Tuning a minibinder against an archaeal KDO 8-phosphate phosphatase

A phenylalanine sits between an arginine and a nearby lysine close to the N-terminus of this target, an aromatic ring in a largely charged patch. The protein is 3-deoxy-D-manno-octulosonate 8-phosphate phosphatase from a Hadesarchaea archaeon. All the structures and binding outcomes here were computed, and none was measured.

Target sequence: MKNRPRGLRFIKLVAFDFDGVFTDNRVYVDQEGREMIRCWRSDGVGLAKLREIGVKSIVITSETNPVVKKRCAKLKINCITGCKDKLSALKKIIRDENFSPREVCFVGNDLPDIECMRYVGFPVAVKDSLPEVLKVAKYVTRREGGSGAVREVCDLIHNAQKTS

Starting binder, 76 residues: QKLSEEEEEELIDDELYGKVEVVRAFLKKWKKTKDKKVAEEMKKKAKELIEEAKKHDNEFVYYVAKYMLEQVEEAQ

Computed backbone of the complex, before any changes:
Amino acid sequence: MKNRPRGLRFIKLVAFDFDGVFTDNRVYVDQEGREMIRCWRSDGVGLAKLREIGVKSIVITSETNPVVKKRCAKLKINCITGCKDKLSALKKIIRDENFSPREVCFVGNDLPDIECMRYVGFPVAVKDSLPEVLKVAKYVTRREGGSGAVREVCDLIHNAQKTS
Amino acid sequence: QKLSEEEEEELIDDELYGKVEVVRAFLKKWKKTKDKKVAEEMKKKAKELIEEAKKHDNEFVYYVAKYMLEQVEEAQ
């Protein structure tokens, strides 16, 4: 019998970084500097499952590329782009929603995510995160960023809450 | 039928979290209205929940309730 990670039953909000979490951190760049990224199609199924149980999702990223907003709109989740201080943004969201940090999951992969991960009750790192990020996480995904990690986190939380 | 110890703990945790939602509802109402009576009722319920969480050794509910209580206390 697998043990469920502590804190999952009462998560109200999942905040995600975008690059390296929804994506594999690769970019197609053409001769005119246009950028294309690829994402994992079934992440949308996972995010819909969270929406069904009333768990909110948001992307918080320093990235300014319009692709982030376009992807989030398709997935029907909110996003904050061009964010220079992720922790301050996260704290404001939590307070505005009347949540506690203990009711929040943050999914990251790189050094700028560490402050947010230390602040929340359930920090998650994707499999291919930097070692420093892995050390902060309460859960490390079995799937890599852009290759099912987001869907995996969604399923993990959904499964922890659907049996109560 | 008798519940296992694990099943009984889950029922207690679910009940405590239901009370978290009651406290959250008062917090939301207070932030919207700034009504002093709502603030006092919220603080009373949060303090009762904190004590109940201690009784059942529920650290999660303890810190959630404390976090919400502090928001009202800081504003006063």

The binder's first and third helices lay across the target's Arg9, Phe10 and Lys12, its helical Arg95, and its loop from Asn98 to Glu103. A script chose the mutations, and each mutant was compared with the parent sequence, meaning the best design up to that point.

Introducing Y63I and Y67R lowered predicted binding sharply. In the binder's third helix, Tyr63 had rested against the target's Arg102, and Tyr67 against its Ser100 and Pro101. The mutant could not be placed reliably, so I can only infer that losing these broad rings mattered.

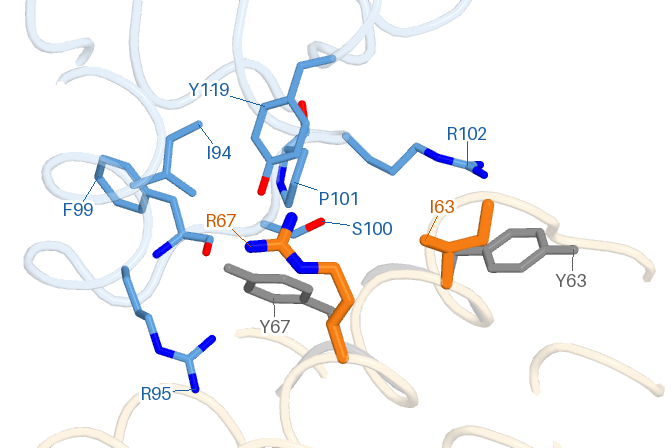
Y63I and Y67R overlaid on the parent's pose near target Ser100, Pro101 and Arg102, with old side chains gray, new ones orange and target residues blue. These views use one predicted model apiece and draw its polar contacts as dashes; only those that persist from model to model count as bonds in the text.

I'd call R24H with Y63W a heavy loser for predicted binding. The binder's Arg24, in the first helix, had formed a salt bridge with target Glu103 and a hydrogen bond to the target's Asn98 backbone. Histidine is shorter and mostly uncharged, and tryptophan is bulkier than tyrosine, but no dependable pose emerged to show which mattered.

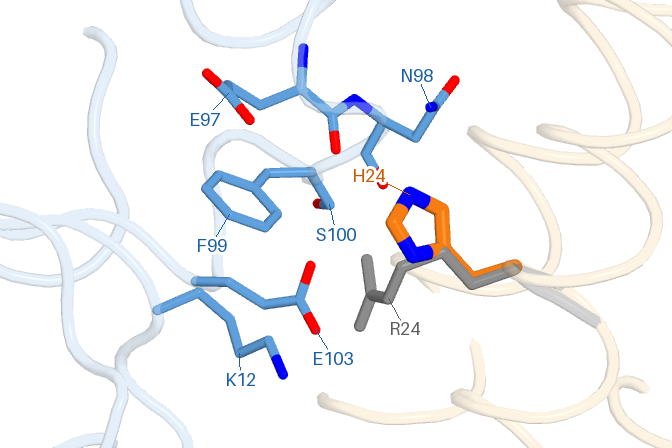
R24H overlaid on the parent's pose near target Lys12, Asn98 and Glu103.

With K31Q, Y67W and Q71Y, computed affinity fell steeply. Binder Gln31 kept the lysine's hydrogen bond to target Asn98 but lost the one to the Arg95 backbone. The new tryptophan still covered the target loop, while binder Tyr71 and Glu74 both let go of Arg95. Releasing that arginine may have been the cost.

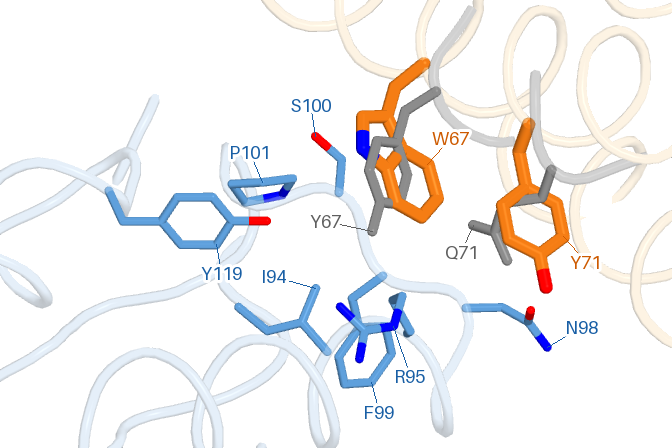
Y67W and Q71Y near target Arg95, Phe99, Ser100 and Pro101.

Given R24K, K31R and Q71E, the mutant was expected to fall far short of the parent sequence. Binder Lys24 still paired with target Glu103, and Glu71 gained a salt bridge to target Arg95. However, binder Arg31 put positive charge beside that same arginine, Glu21 lost target Lys12, and Leu27 and Lys28 left target Asn98.

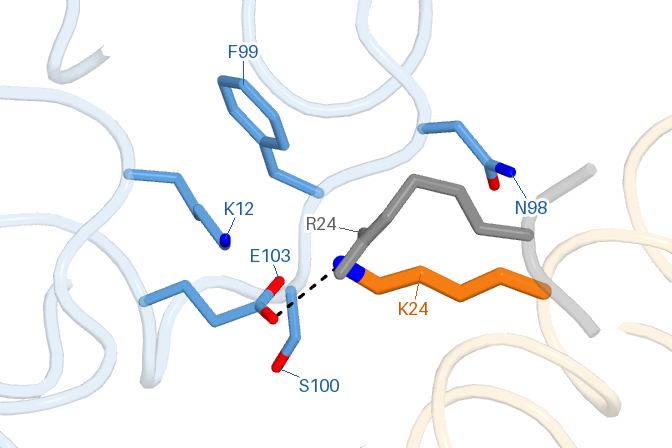
R24K near target Lys12, Asn98 and Glu103.

Introducing F60I and V64S in the third helix raised predicted binding. Binder Ile60 stayed against target Phe10 and touched Arg6 in place of Arg102. Ser64 replaced valine's nonpolar contact with a hydrogen bond to target Ser100, and binder Tyr67 now reached target Ile94. A small hydroxyl plausibly suited this polar loop, although the mutations came together. This became the parent sequence.

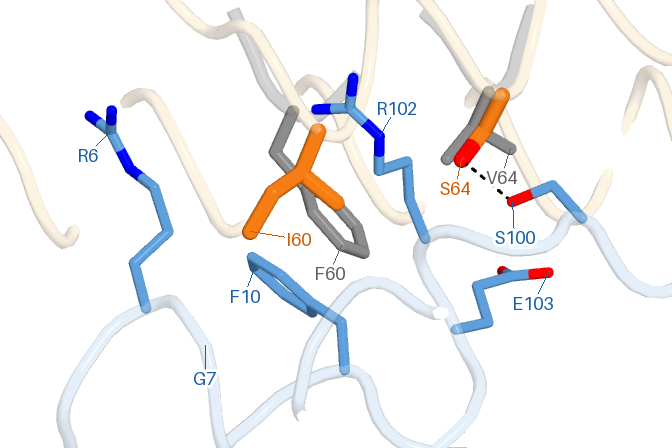
F60I and V64S near target Arg6, Phe10, Ser100 and Arg102.

I'd rate R24E, E59D and Y63R a major loss for modelled binding. The mutant had no trustworthy placement. On the old pose, binder Glu24 would face target Glu103 and binder Arg63 would face target Arg102, so repulsion is a reasonable guess. Binder Glu59 had only grazed Arg102.

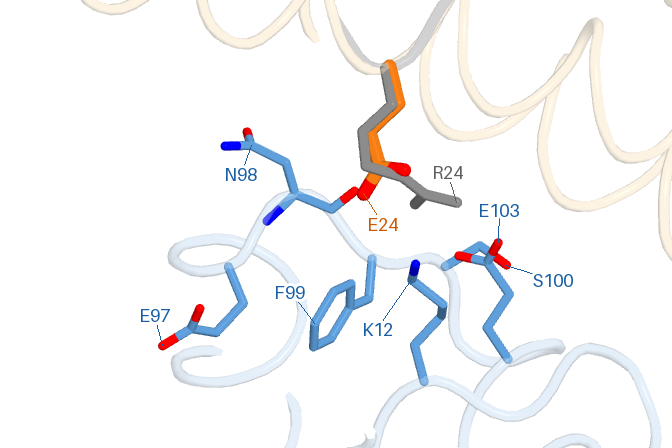
R24E overlaid on the parent's pose near target Lys12, Asn98 and Glu103.

The binder next took D13E and N58A, and its predicted affinity held steady. The longer Glu13 in the first helix bridged to target Arg9 as well as Arg6, while Ala58, in a binder loop, gave up asparagine's contact with Arg6. These may have offset each other, or both mattered little. Neither was kept.

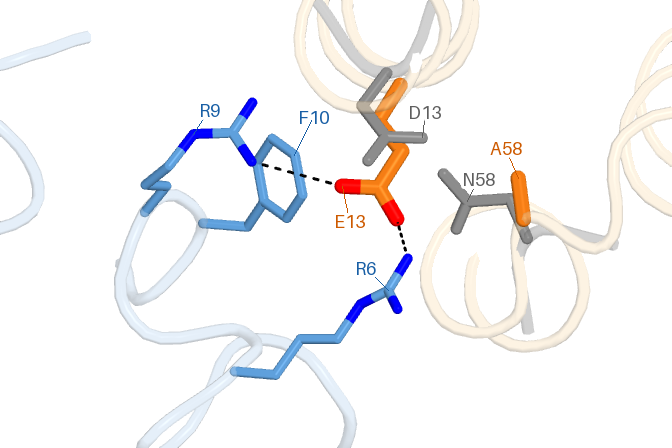
D13E and N58A near target Arg6, Arg9 and Phe10.

With V20A, E21D and D57E, the mutant was expected to trail the parent sequence badly. Binder Ala20 touched target Phe10, and Asp21 kept the salt bridge to target Lys12. In the binder's loop, Glu57 lost a backbone hydrogen bond to target Arg6. Those modest shifts don't explain so large a drop.

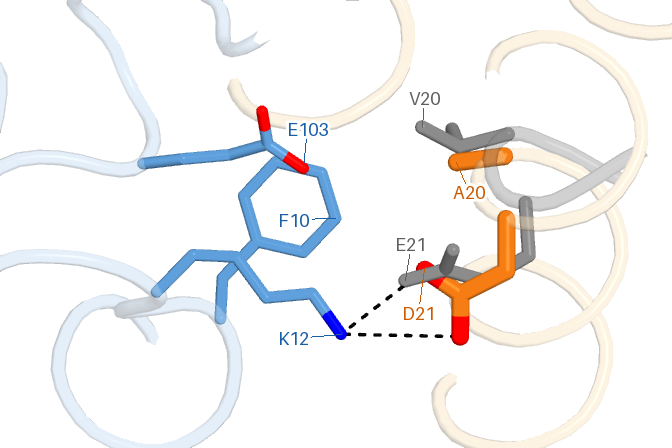
V20A and E21D near target Phe10, Lys12 and Glu103.

Introducing D13E, V20F and M68F strengthened predicted binding. Binder Glu13 paired with target Arg9, leaving Arg6 and Phe10, while Phe20 only brushed the target. In the third helix, where methionine had scarcely reached target Asn98, Phe68 lay across Asn98, Phe99 and Ser100. That added coverage is a tempting explanation, but it wasn't isolated. All three mutations entered the parent sequence.

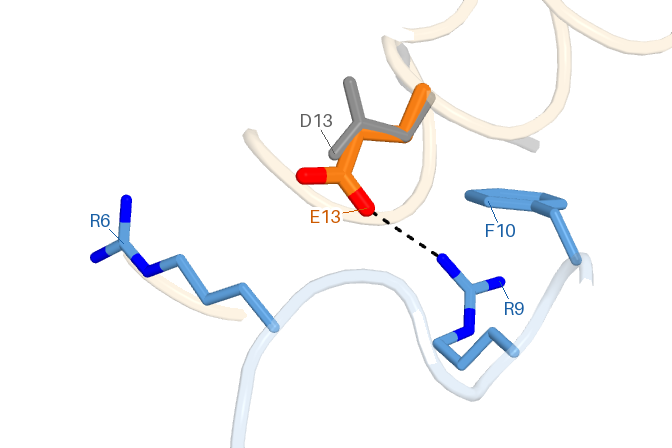
D13E near target Arg6, Arg9 and Phe10.

I'd call E13F, Y63E and F68I a loser for computed binding. Binder Phe13 traded the salt bridge with target Arg9 for contact with Arg6 and Phe10, and Glu63 gained a salt bridge to target Arg102. Binder Ile68 no longer reached the target loop, and Ile60 left Phe10. The new contacts apparently didn't cover the losses.

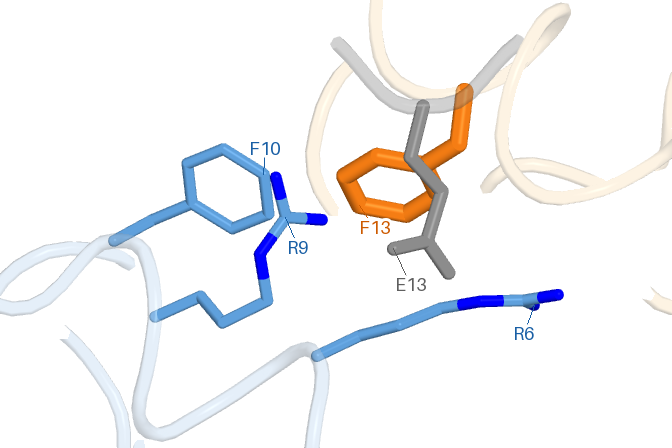
E13F near target Arg6, Arg9 and Phe10.

Under K31E and Q71I, modelled affinity stayed about level. Binder Glu31 swapped a hydrogen bond to the target's Arg95 backbone for a salt bridge with its side chain, and still bonded to Asn98. Binder Ile71 leaned on Arg95 as glutamine had. That arginine seemed to accept different kinds of partner, and the parent sequence stayed.

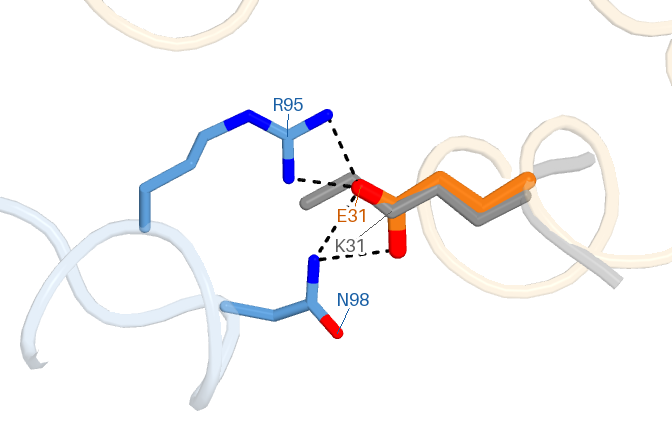
K31E near target Arg95 and Asn98.

Given R24N and E59D, the mutant was expected to bind less well than the parent sequence. Binder Asn24 kept the hydrogen bond to the target's Asn98 backbone but lost Glu103 and Lys12. Binder Asp59 lost the salt bridge that glutamate now made with target Arg102. Both side chains were shorter, which probably left those partners out of reach.

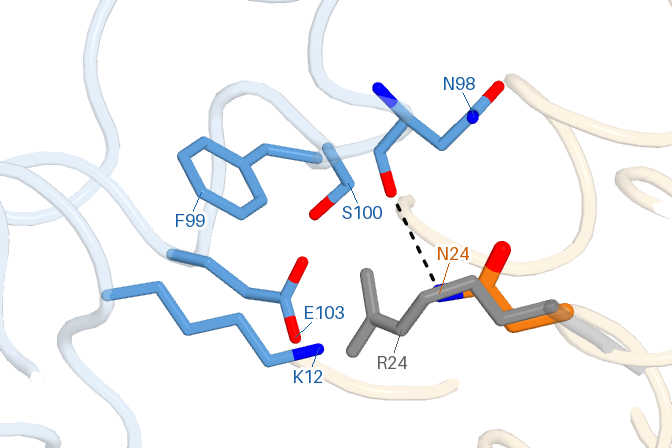
R24N near target Lys12, Asn98 and Glu103.

Introducing S64V, Y67F and Q71E cut predicted binding severely. Binder Val64 could not offer serine's hydrogen bond to target Ser100, and Phe67 stayed on Ser100 and Pro101 but lost Ile94. Binder Glu71 again formed a salt bridge with target Arg95, again in a much weaker design. The missing hydroxyls and the new acid all remained suspects.

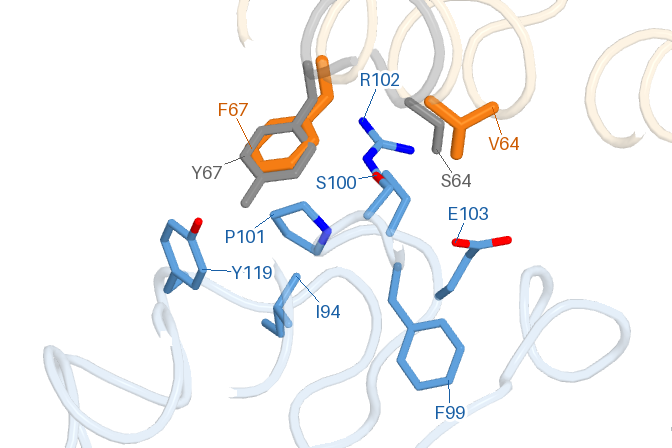
S64V and Y67F near target Ile94, Ser100, Pro101 and Arg102.

I'd count R24A with K31R as a large loss in expected binding. Binder Ala24 made none of arginine's contacts with target Lys12, Asn98 and Glu103. Binder Arg31 kept its hydrogen bonds but crowded target Arg95 with like charge, and binder Tyr67 and Gln71 slipped off target Ile94 and Arg95, respectively. Both mutations could have contributed.

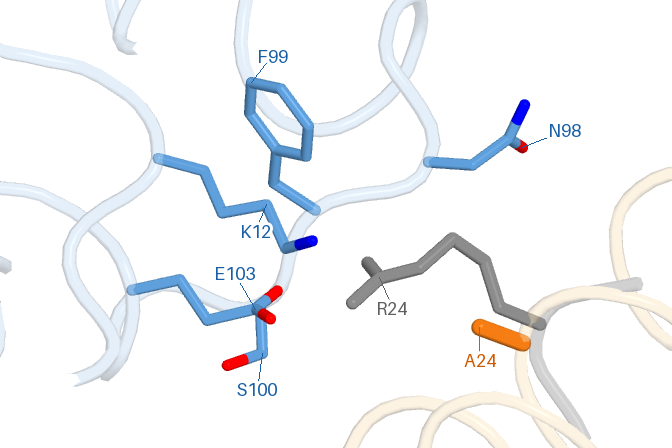
R24A near target Lys12, Asn98 and Glu103.

The binder was then modified by E13D and F20R, and its computed affinity fell. Binder Asp13 returned from target Arg9 to Arg6 and Phe10. Binder Arg20 bonded to the Phe10 backbone and paired with target Glu103, while binder Tyr17 lost its hold on that glutamate. I suspect the new arginine displaced a useful partner.

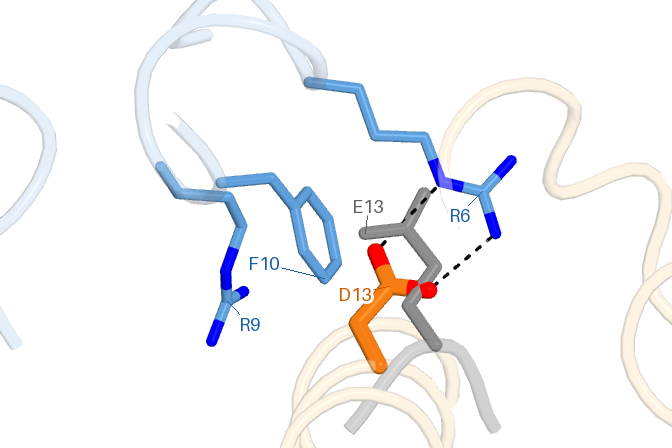
E13D near target Arg6, Arg9 and Phe10.

With L27K, Y67V and E74Q, the mutant was predicted to land far below the parent sequence. Binder Val67 lost the tyrosine's whole footprint on target Ile94, Ser100 and Pro101, probably for lack of size. Lys27 barely met target Asn98, which binder Lys28 and Lys31 also released. Gln74 dropped an already faint contact with target Arg95.

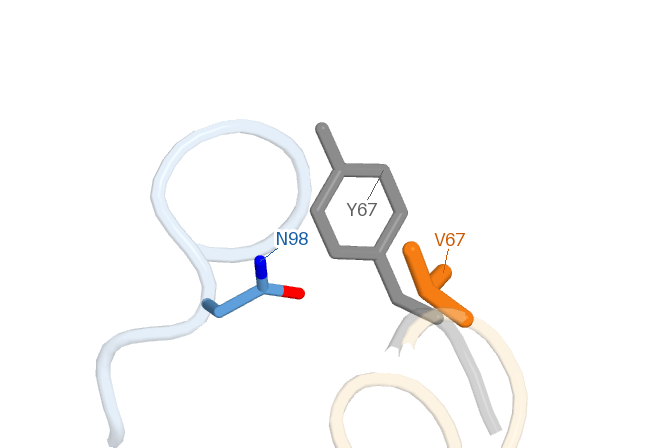
Y67V near target Asn98, with the parent binder overlaid on the mutant's pose.

Introducing the reversions I60F and F68M left predicted binding intact. Binder Phe60 spread over target Phe10, Arg102 and Glu103, while Met68 touched only target Phe99. Either the changes compensated or neither position was choosy between these residues, which indirectly pointed to Ser64 as the source of the earlier gain alongside Ile60. The parent sequence was retained.

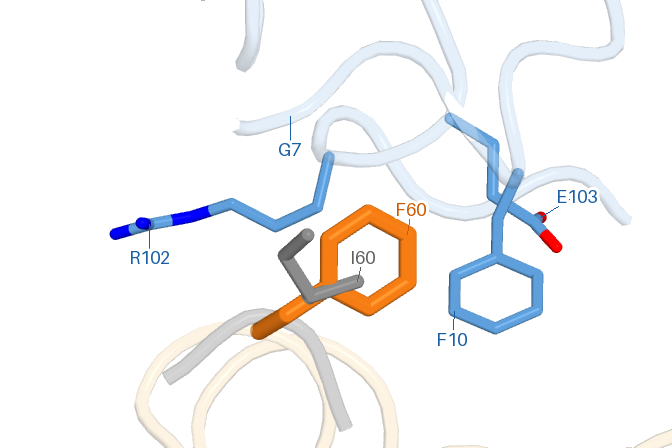
I60F near target Phe10, Arg102 and Glu103.

I'd call E10R, K31L and E59D neutral for modelled binding. Binder Arg10 gained a hydrogen bond to target Ser164 but sat beside the like-charged Arg9. Binder Leu31 gave up its hydrogen bonds, and Asp59 lost the salt bridge to target Arg102. Those bonds looked dispensable here, hinting that R24N had driven the earlier drop with E59D. None was carried forward.

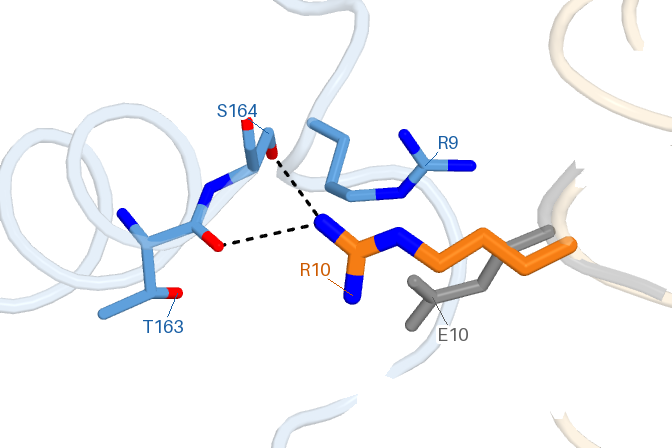
E10R near target Arg9, Thr163 and Ser164.

The best design overall carried D13E, V20F, F60I, V64S and M68F. It was predicted to bind better than the start, with a confidently modelled interface.

Final binder: QKLSEEEEEELIEDELYGKFEVVRAFLKKWKKTKDKKVAEEMKKKAKELIEEAKKHDNEIVYYSAKYFLEQVEEAQ

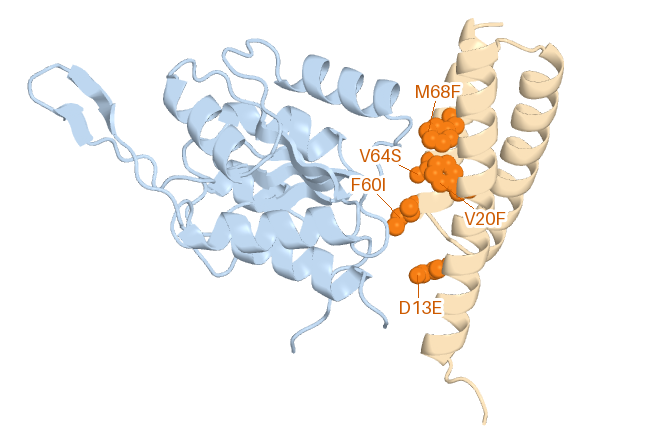
The final complex, with the target pale blue, the binder pale orange and side chains changed from the start as orange spheres.

For this target, the predictions favor a binder that grips the Asn98 to Glu103 loop with both helices. They favor arginine at binder position 24, long and positive enough to link the target's Asn98 backbone and Glu103, and tyrosine at 17 against target Phe10 and Glu103. On the third helix they favor tyrosines at 63 and 67, covering target Arg102 and the Ile94, Ser100 and Pro101 surface, with a small hydroxyl at 64 for Ser100. Every mutant that replaced binder Arg24, Tyr63 or Tyr67 fared worse, though always with other mutations present.

Around that core, the predictions favor acids at binder positions 13, 14 and 21 facing target Arg9 and Lys12, and sizeable hydrophobic residues at 60 and 68. Position 31 tolerated glutamate or leucine, and 71 tolerated isoleucine. I would avoid arginine at 31, glutamate at 71, or an arginine at 20 competing for target Glu103, since each appeared only in designs predicted to be weaker, even where it added a salt bridge.